Minibinder mutations against a SnoaL-like domain protein

The target is a bacterial SnoaL-like domain protein.

Target sequence: MVSNKVQRFLNSWKEGVIAIGKVYVNGGDYKKYAQEFISSHYAFSTEKVLFKPTFTKTKIFRNAQDEALSYFVKGDCEEDHGFALKPWEAITLKELNTIEENELIVAMGTLSFKPINLDQTTLVAFTFLLIDIDNALKIKVHHSSPVL

Starting binder: GLEEFVKKVKDEFEKKMTKKQFKYFLSYYYYLLDLEPDFDDLSPEEKLKIIEEMMKKALEYVFKNLGNNDPELDKELLKILEKLLKEYRKSQ

Co-folded model of the target and the binder:
């Protein structure tokens, strides 16, 4: 079935995105939270990372850490509005499929994003290529698309 | 252009709204924009209509959830939006 390690990673990722948004609307240091979120979930410090976020249209790939940060919390990329700054009230895993080959784990599924105070959700299909670094899974490849 | 129009609206709304109201206004506006995957392919007139609609909906969500029963501010923001729309259309 689903690996407990993958489930713990997904829970940590979801909680991290929600936490950034909560810090933002409450006037805290949301950029620091986002830097820590990326460092703990994406393998930028030790690996090449490939990232296509859901809603990027001009700078499509965010393969550097500062470009990924800009997607989540609005940095230097003009098209960015801060994906984590909605804020999200809840992020729910709807489907998960995994392939484990050698030391690589592919996780492909759907996440439902519920913005605070709205009775609707945005469904996103994701693919993560995960690697184990010091007994923690980190993202090496992340591709996502909206499910309309 | 449209980017300058949007910036002017955001600047005026930021002056009038509380910090929390303005953050939620931006969040709702961009959430609605993300639901328009073909937005970049639209004509300038179609984009402007959608931007106006998204801003009005975002204001509605803010005042439903964070408005503190201040209908005068809600009406004032709608008047600001209409004024800036008129100015933009005259400059085209």
């Amino acid at each position: 079935m689903v690996s407990n390690k993958v489930q713990r990673f997904l829970n940590s990722w979801k909680e991290g995105v929600i936490a950034i948004g909560k810090v933002y609307v409450n006037g805290g240091d949301y950029k620091k939270y986002a830097q820590e979120f990326i460092s703990s979930h994406y393998a930028f410090s030790t690996e090449k990372v490939l990232f296509k976020p859901t809603f990027t249209k001009t700078k499509i790939f965010r393969n550097a850490q500062d470009e990924a940060l800009s997607y989540f919390v609005k940095g230097d990329c003009e098209e960015d509005h801060g994906f984590a700054l909605k804020p999200w009230e809840a992020i729910t895993l709807k489907e998960l499929n995994t392939i484990e080959e050698n030391e690589l784990i592919v996780a492909m599924g759907t996440l439902s994003f519920k913005p605070i105070n709205l009775d609707q959700t945005t469904l996103v299909a994701f693919t993560f290529l995960l690697i184990d670094i010091d007994n923690a899974l980190k993202i090496k490849v992340h591709h996502s698309s909206p499910v309309l | 252009g449209l980017e300058e129009f949007v910036k002017k609206v955001k600047d005026e709304f930021e002056k009038k709204m509380t910090k929390k109201q303005f953050k939620y206004f931006l969040s709702y506006y961009y959430y609605l924009l993300d639901l328009e995957p073909d937005f970049d392919d639209l004509s300038p007139e179609e984009k402007l209509k959608i931007i106006e609609e998204m801003m009005k909906k975002a204001l509605e969500y803010v005042f439903k959830n964070l408005g503190n029963n201040d209908p005068e501010l809600d009406k004032e923001l709608l008047k600001i939006l209409e004024k800036l729309l008129k100015e933009y259309r005259k400059s085209q």

All structures and binding outcomes here are computed predictions, not measurements.

1. The binder mutations Y28W and Y30W enlarge two aromatics on helix 2. In the starting design, the first parent, Y28 hydrogen-bonds to the backbone of target I116 and rests on target L118, while Y30 lies against target H81. The predicted change in binding is a large decrease. The variant cannot be placed reliably on the target, perhaps because one or both tryptophans are too bulky.

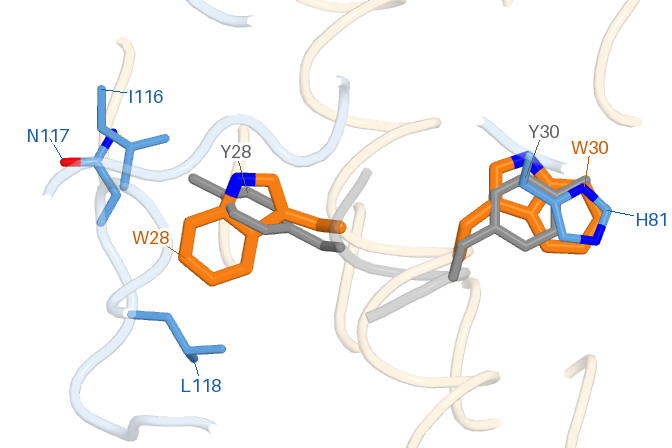
Y28W and Y30W near target H81, I116, N117 and L118, with old side chains gray, new ones orange and target residues blue. Only one of the repeated predictions is pictured each time, with dashes for its possible hydrogen bonds; the text goes by what most predictions agree on, which may be fewer bonds.

2. Y24K and D34W both fall on helix 2. Binder Y24 sits against target V25, P87 and I116, and D34 contacts target F55 and forms a salt bridge with target K86. Under these mutations, predicted binding is far worse. No dependable complex emerges. Putting a charge on a nonpolar patch and removing a charge pair could each be costly.

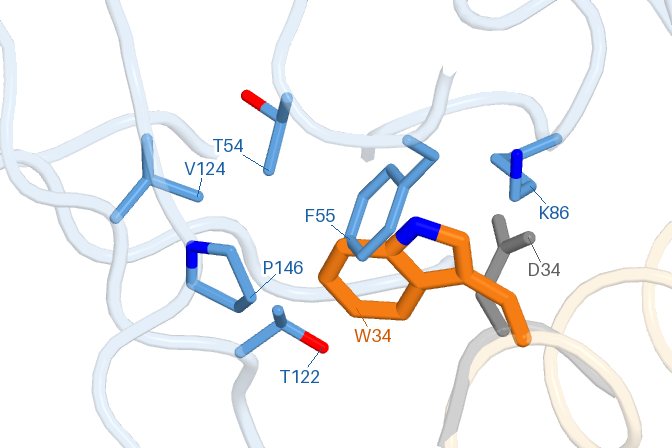
D34W overlaid on the parent's pose, with target T54, F55, K86, T122, V124 and P146.

3. Y31K on helix 2 comes with D40N in the following loop. Y31 nestles among target K86, W88, P115, L118 and Q120 and hydrogen-bonds to target T122, whereas D40 only grazes target K57. The prediction is that the pair leaves the binder holding much less tightly. Its position becomes uncertain, plausibly because lysine cannot fill the space of such a well-surrounded ring.

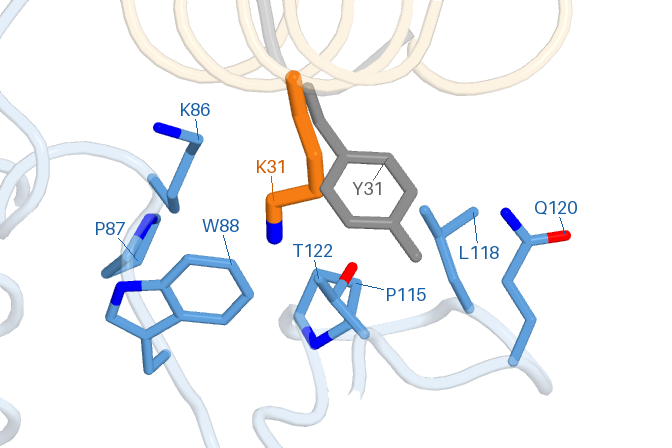
Y31K overlaid on the parent's pose, with target K86, P87, W88, P115, L118, Q120 and T122.

4. Y30G removes the helix 2 ring that lies against target H81, and D40S shortens the loop residue at the edge of target K57. Given these mutations, the model would expect greatly diminished binding. It finds no convincing bound arrangement. Glycine gives up the ring contact and tends to destabilize helices, making it the likelier cause.

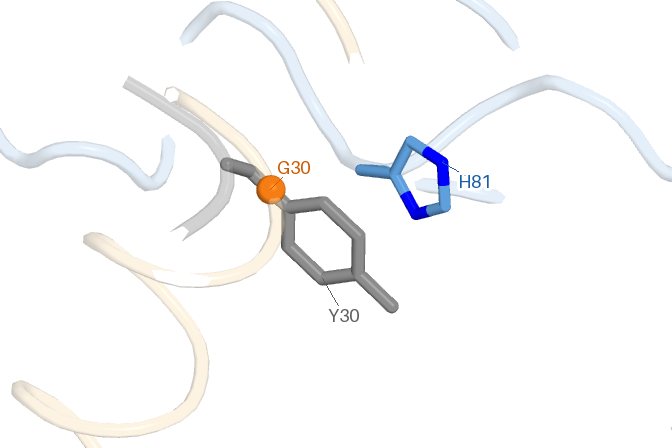
Y30G beside target H81.

5. L33T changes a helix 2 residue with no consistent target contact, and N65K changes a helix 3 residue that leans on target N117. The computed effect on binding is a decrease. The new contacts cannot be read with confidence. Threonine's branched side chain may suit the helix poorly, or lysine may fit badly beside target N117.

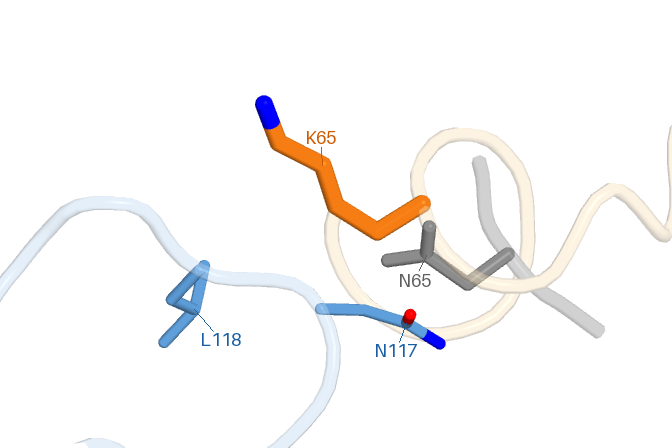
N65K near target N117 and L118.

6. K23T and L35Q alter helix 2. Binder K23 lies along target Y24 and hydrogen-bonds to its backbone, while L35 just brushes target Q120 and T122. Under this pair, modelled binding is far worse. The binder has no well-defined placement. Threonine is probably too short to reproduce the lysine's contacts, though L35Q may contribute.

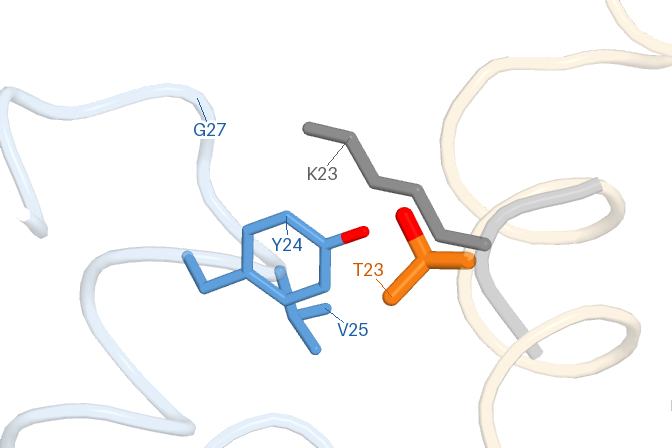
K23T near target Y24, V25 and G27.

7. Y28L replaces the helix 2 ring that meets target I116 and L118, and D34R reverses the charge beside target F55 and K86. As modelled, these mutations probably leave the binder attached much less tightly. No reliable pose results. Arginine would be expected to repel target K86, and leucine may be a poor substitute for a flat ring.

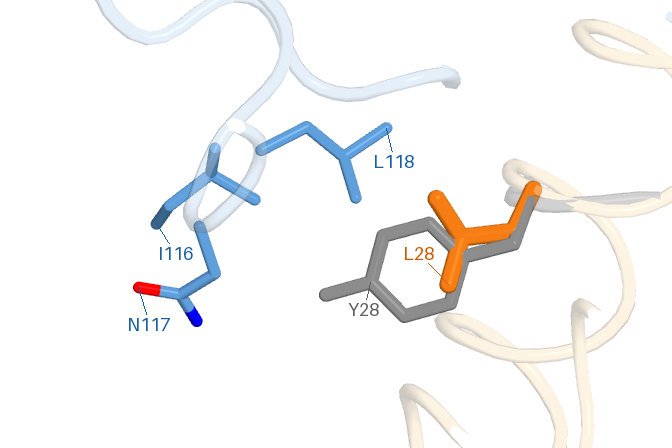
Y28L overlaid on the parent's pose, with target I116, N117 and L118.

8. Y28F removes the hydroxyl from the helix 2 tyrosine that bonds to the backbone of target I116 and rests on target L118. It comes with D40S, at the loop position skimming target K57. Given this pair, the model would expect greatly improved binding, and the variant becomes the parent. F28 stays on target L118, and S40 makes no lasting contact. Three hydrogen bonds appear: binder K20 to target N26, binder Y61 to the backbone of target I116, and the backbone of binder N65 to target N117. Binder Y31 and Y61 lose their packing against target L118, as N65 does against target N117. Removing the hydroxyl may let Y61 take over the backbone bond, but neither mutation is tested alone.

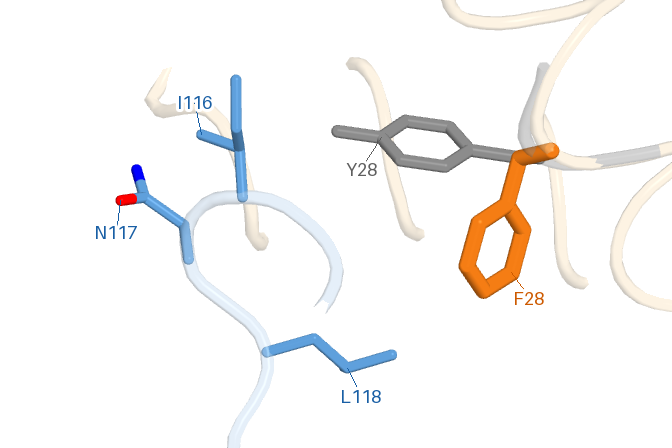
Y28F near target I116, N117 and L118.

9. K23N shortens the helix 2 lysine that contacts target Y24 and its backbone, and S40Y puts a ring at a loop position with no regular partner. Predicted binding shows a large decrease. The complex is too uncertain to interpret. As with threonine in trial 6, asparagine may lack the reach needed at binder position 23, although the added loop bulk could also matter.

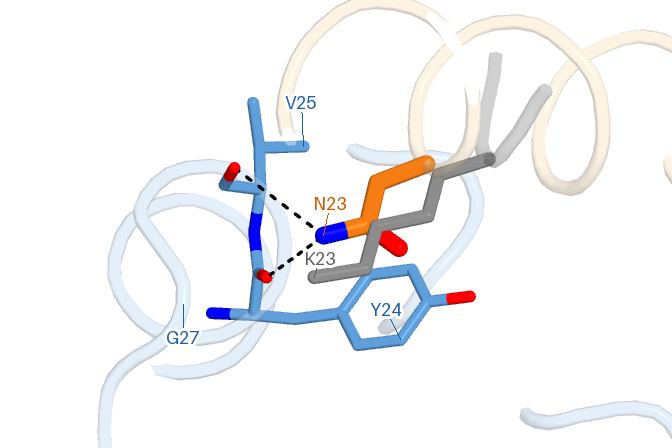
K23N near target Y24, V25 and G27.

10. L33M changes a helix 2 residue that now lightly touches target K57, and Y61D replaces the helix 3 tyrosine bonded to the backbone of target I116. Under these mutations, computed binding is far worse. The model settles on no clear pose. Aspartate probably cannot span the distance to that backbone, and it brings a charge close to nonpolar target residues.

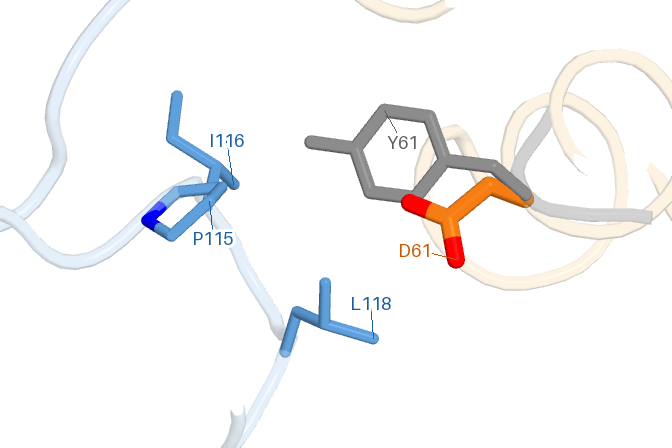
Y61D overlaid on the parent's pose, with target P115, I116 and L118.

11. K20H and L35Q lie toward opposite ends of helix 2. K20 hydrogen-bonds to target N26, and L35 makes glancing contact with target Q120 and T122. The pair is predicted to leave the binder holding less tightly. Q35 gains a hydrogen bond to target T122, but H20 has no steady partner, and the backbone of binder E36 loses its bond to target K57. The new bond apparently does not make up for those losses.

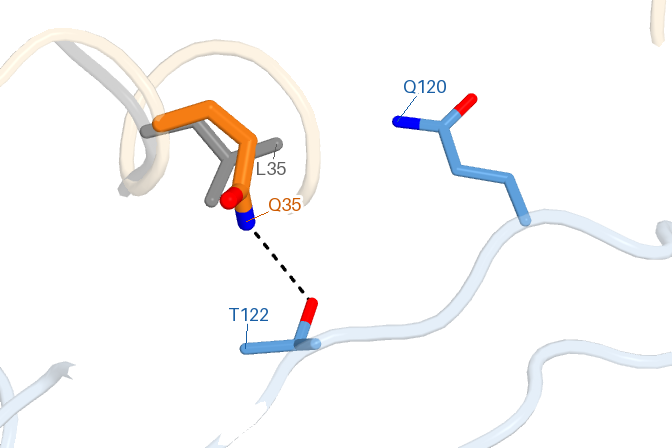
L35Q near target Q120 and T122.

12. Y24M replaces the binder's helix 2 ring on target V25, P87 and I116, and N65Q lengthens the helix 3 residue whose backbone bonds to target N117. Given these mutations, the model would expect greatly diminished binding. The binder shifts, leaving M24 only grazing target N117 and Q65 without a consistent contact. Binder Y31, D34 and Y61 gain contacts with target Q120, H81 and L118 respectively, but K20 lets go of target N26, and S27 of target L85 and K86. The ring at binder position 24 may help hold helix 2 in register.

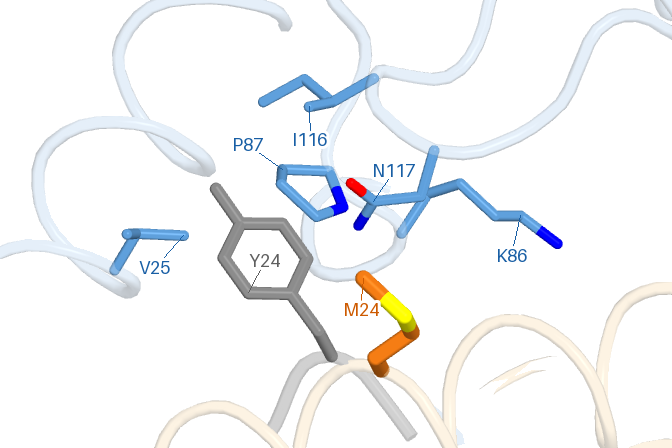
Binder Y24M near target V25, K86, P87, I116 and N117.

13. L33K and D34S change neighbors on helix 2. L33 sits at the fringe of target K57, and D34 touches target F55 and pairs with target K86. The expected change in binding is a large decrease. No trustworthy pose is found. Adding a positive charge and removing a negative one probably suits this lysine-bearing surface poorly.

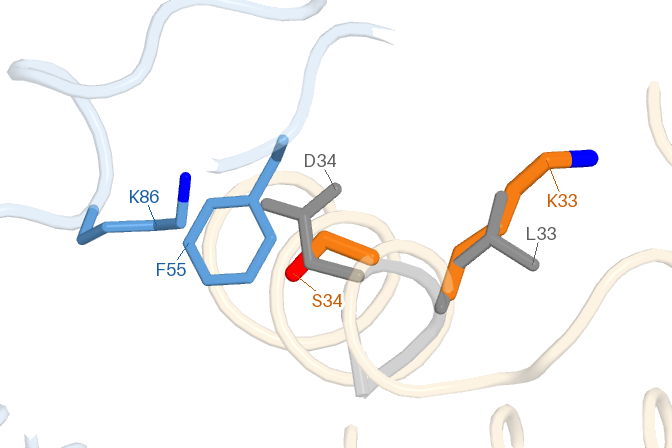
D34S and L33K overlaid on the parent's pose, with target F55 and K86.

14. N65Y and L66E change neighbors on helix 3. The N65 backbone bonds to target N117, and L66 rests against target I116 and N117. Under this pair, predicted binding is far worse. The bound geometry is unresolved. Glutamate would put a charge against the target's isoleucine, and tyrosine may crowd the adjoining loop.

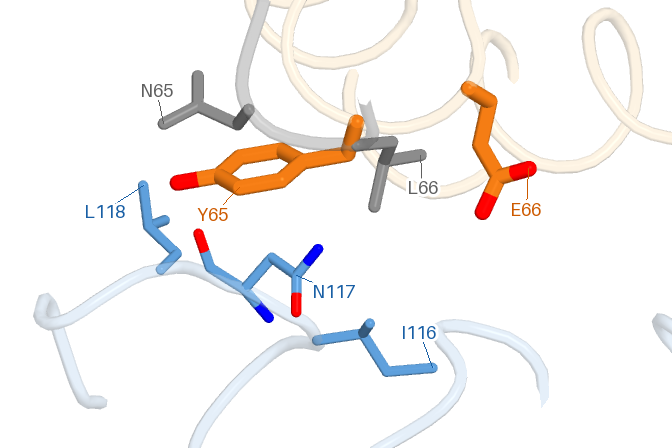
N65Y and L66E overlaid on the parent's pose, with target I116, N117 and L118.

15. On helix 2, Y24E swaps the binder ring covering target V25, P87 and I116 for an acid, and D34N neutralizes the partner of target K86. In the model, these mutations probably leave the binder bound much less tightly. It cannot be positioned with confidence. Glutamate is a poor match for a nonpolar patch, and asparagine cannot form the salt bridge, so either may be responsible.

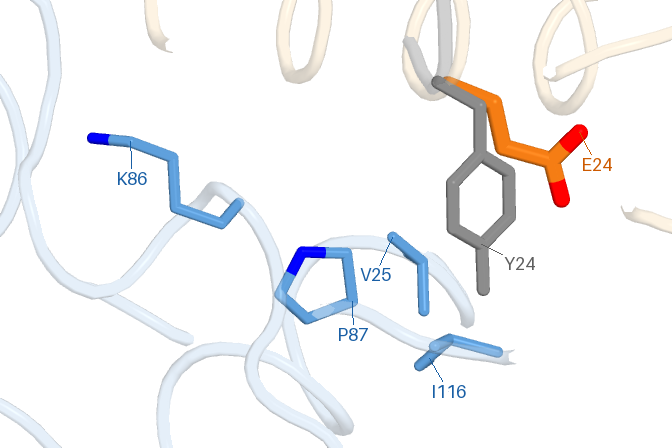
Binder Y24E overlaid on the parent's pose, with target V25, K86, P87 and I116.

16. S27G and L32Y both sit on helix 2. S27 hydrogen-bonds to the backbone of target L85 and lies against target K86, while L32 has no regular target contact. Given these mutations, the model would expect improved binding, and both are kept. Binder G27 only skims target L85 and K86, and Y32 finds no steady partner on the target. Binder K20 gains packing against target V25, as Y31 does against target Q120. Glycine might let the helix settle closer, or tyrosine might support the fold, but the contacts do not establish the cause.

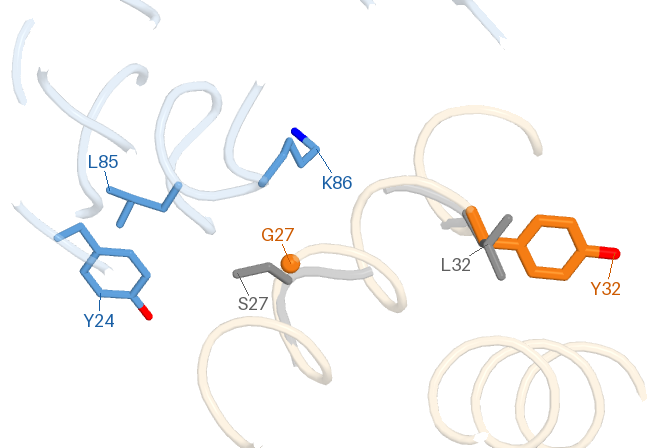
S27G and L32Y with target Y24, L85 and K86.

The best design overall comes from trial 16 and carries S27G, Y28F, L32Y and D40S. It is predicted to bind far better than the start, with a confidently modelled interface.

Final binder: GLEEFVKKVKDEFEKKMTKKQFKYFLGFYYYYLDLEPDFSDLSPEEKLKIIEEMMKKALEYVFKNLGNNDPELDKELLKILEKLLKEYRKSQ

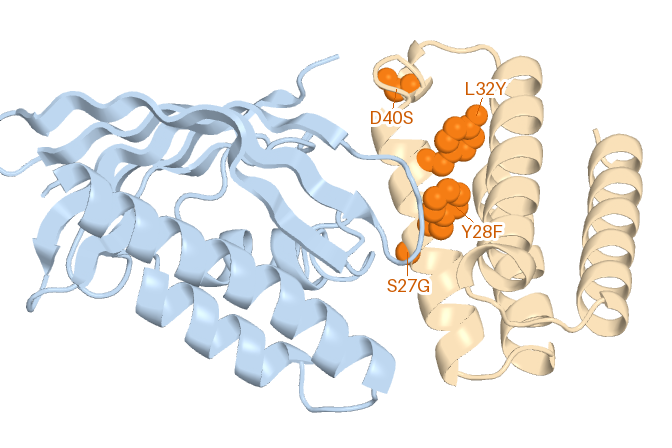
The final complex, with the target pale blue, the binder pale orange and side chains that differ from the start as orange spheres.

The predictions favor an interface built on the aromatic residues of binder helix 2. Binder Y24 covers target V25, P87 and I116, F28 meets target L118, and Y30 meets target H81. Y31 fits among target K86, W88 and P115 while hydrogen-bonding to target Q120 and T122. Charged residues flank these rings: long lysines at binder positions 20 and 23 reach target Y24, V25 and N26, and an aspartate at 34 pairs with target K86. On helix 3, the favored residues are Y61, N65 and L66, which hold target I116 and N117 through hydrogen bonds and nonpolar packing. Glycine at binder position 27, tyrosine at 32 and serine at 40 are accommodated with little direct contact.

The predictions disfavor replacing the interface rings with charged or nonaromatic residues, enlarging binder positions 28 and 30 together, shortening K23, removing the negative charge at 34, and putting larger or charged residues at 65 and 66. Every trial changes two residues, so each single-position preference remains an inference.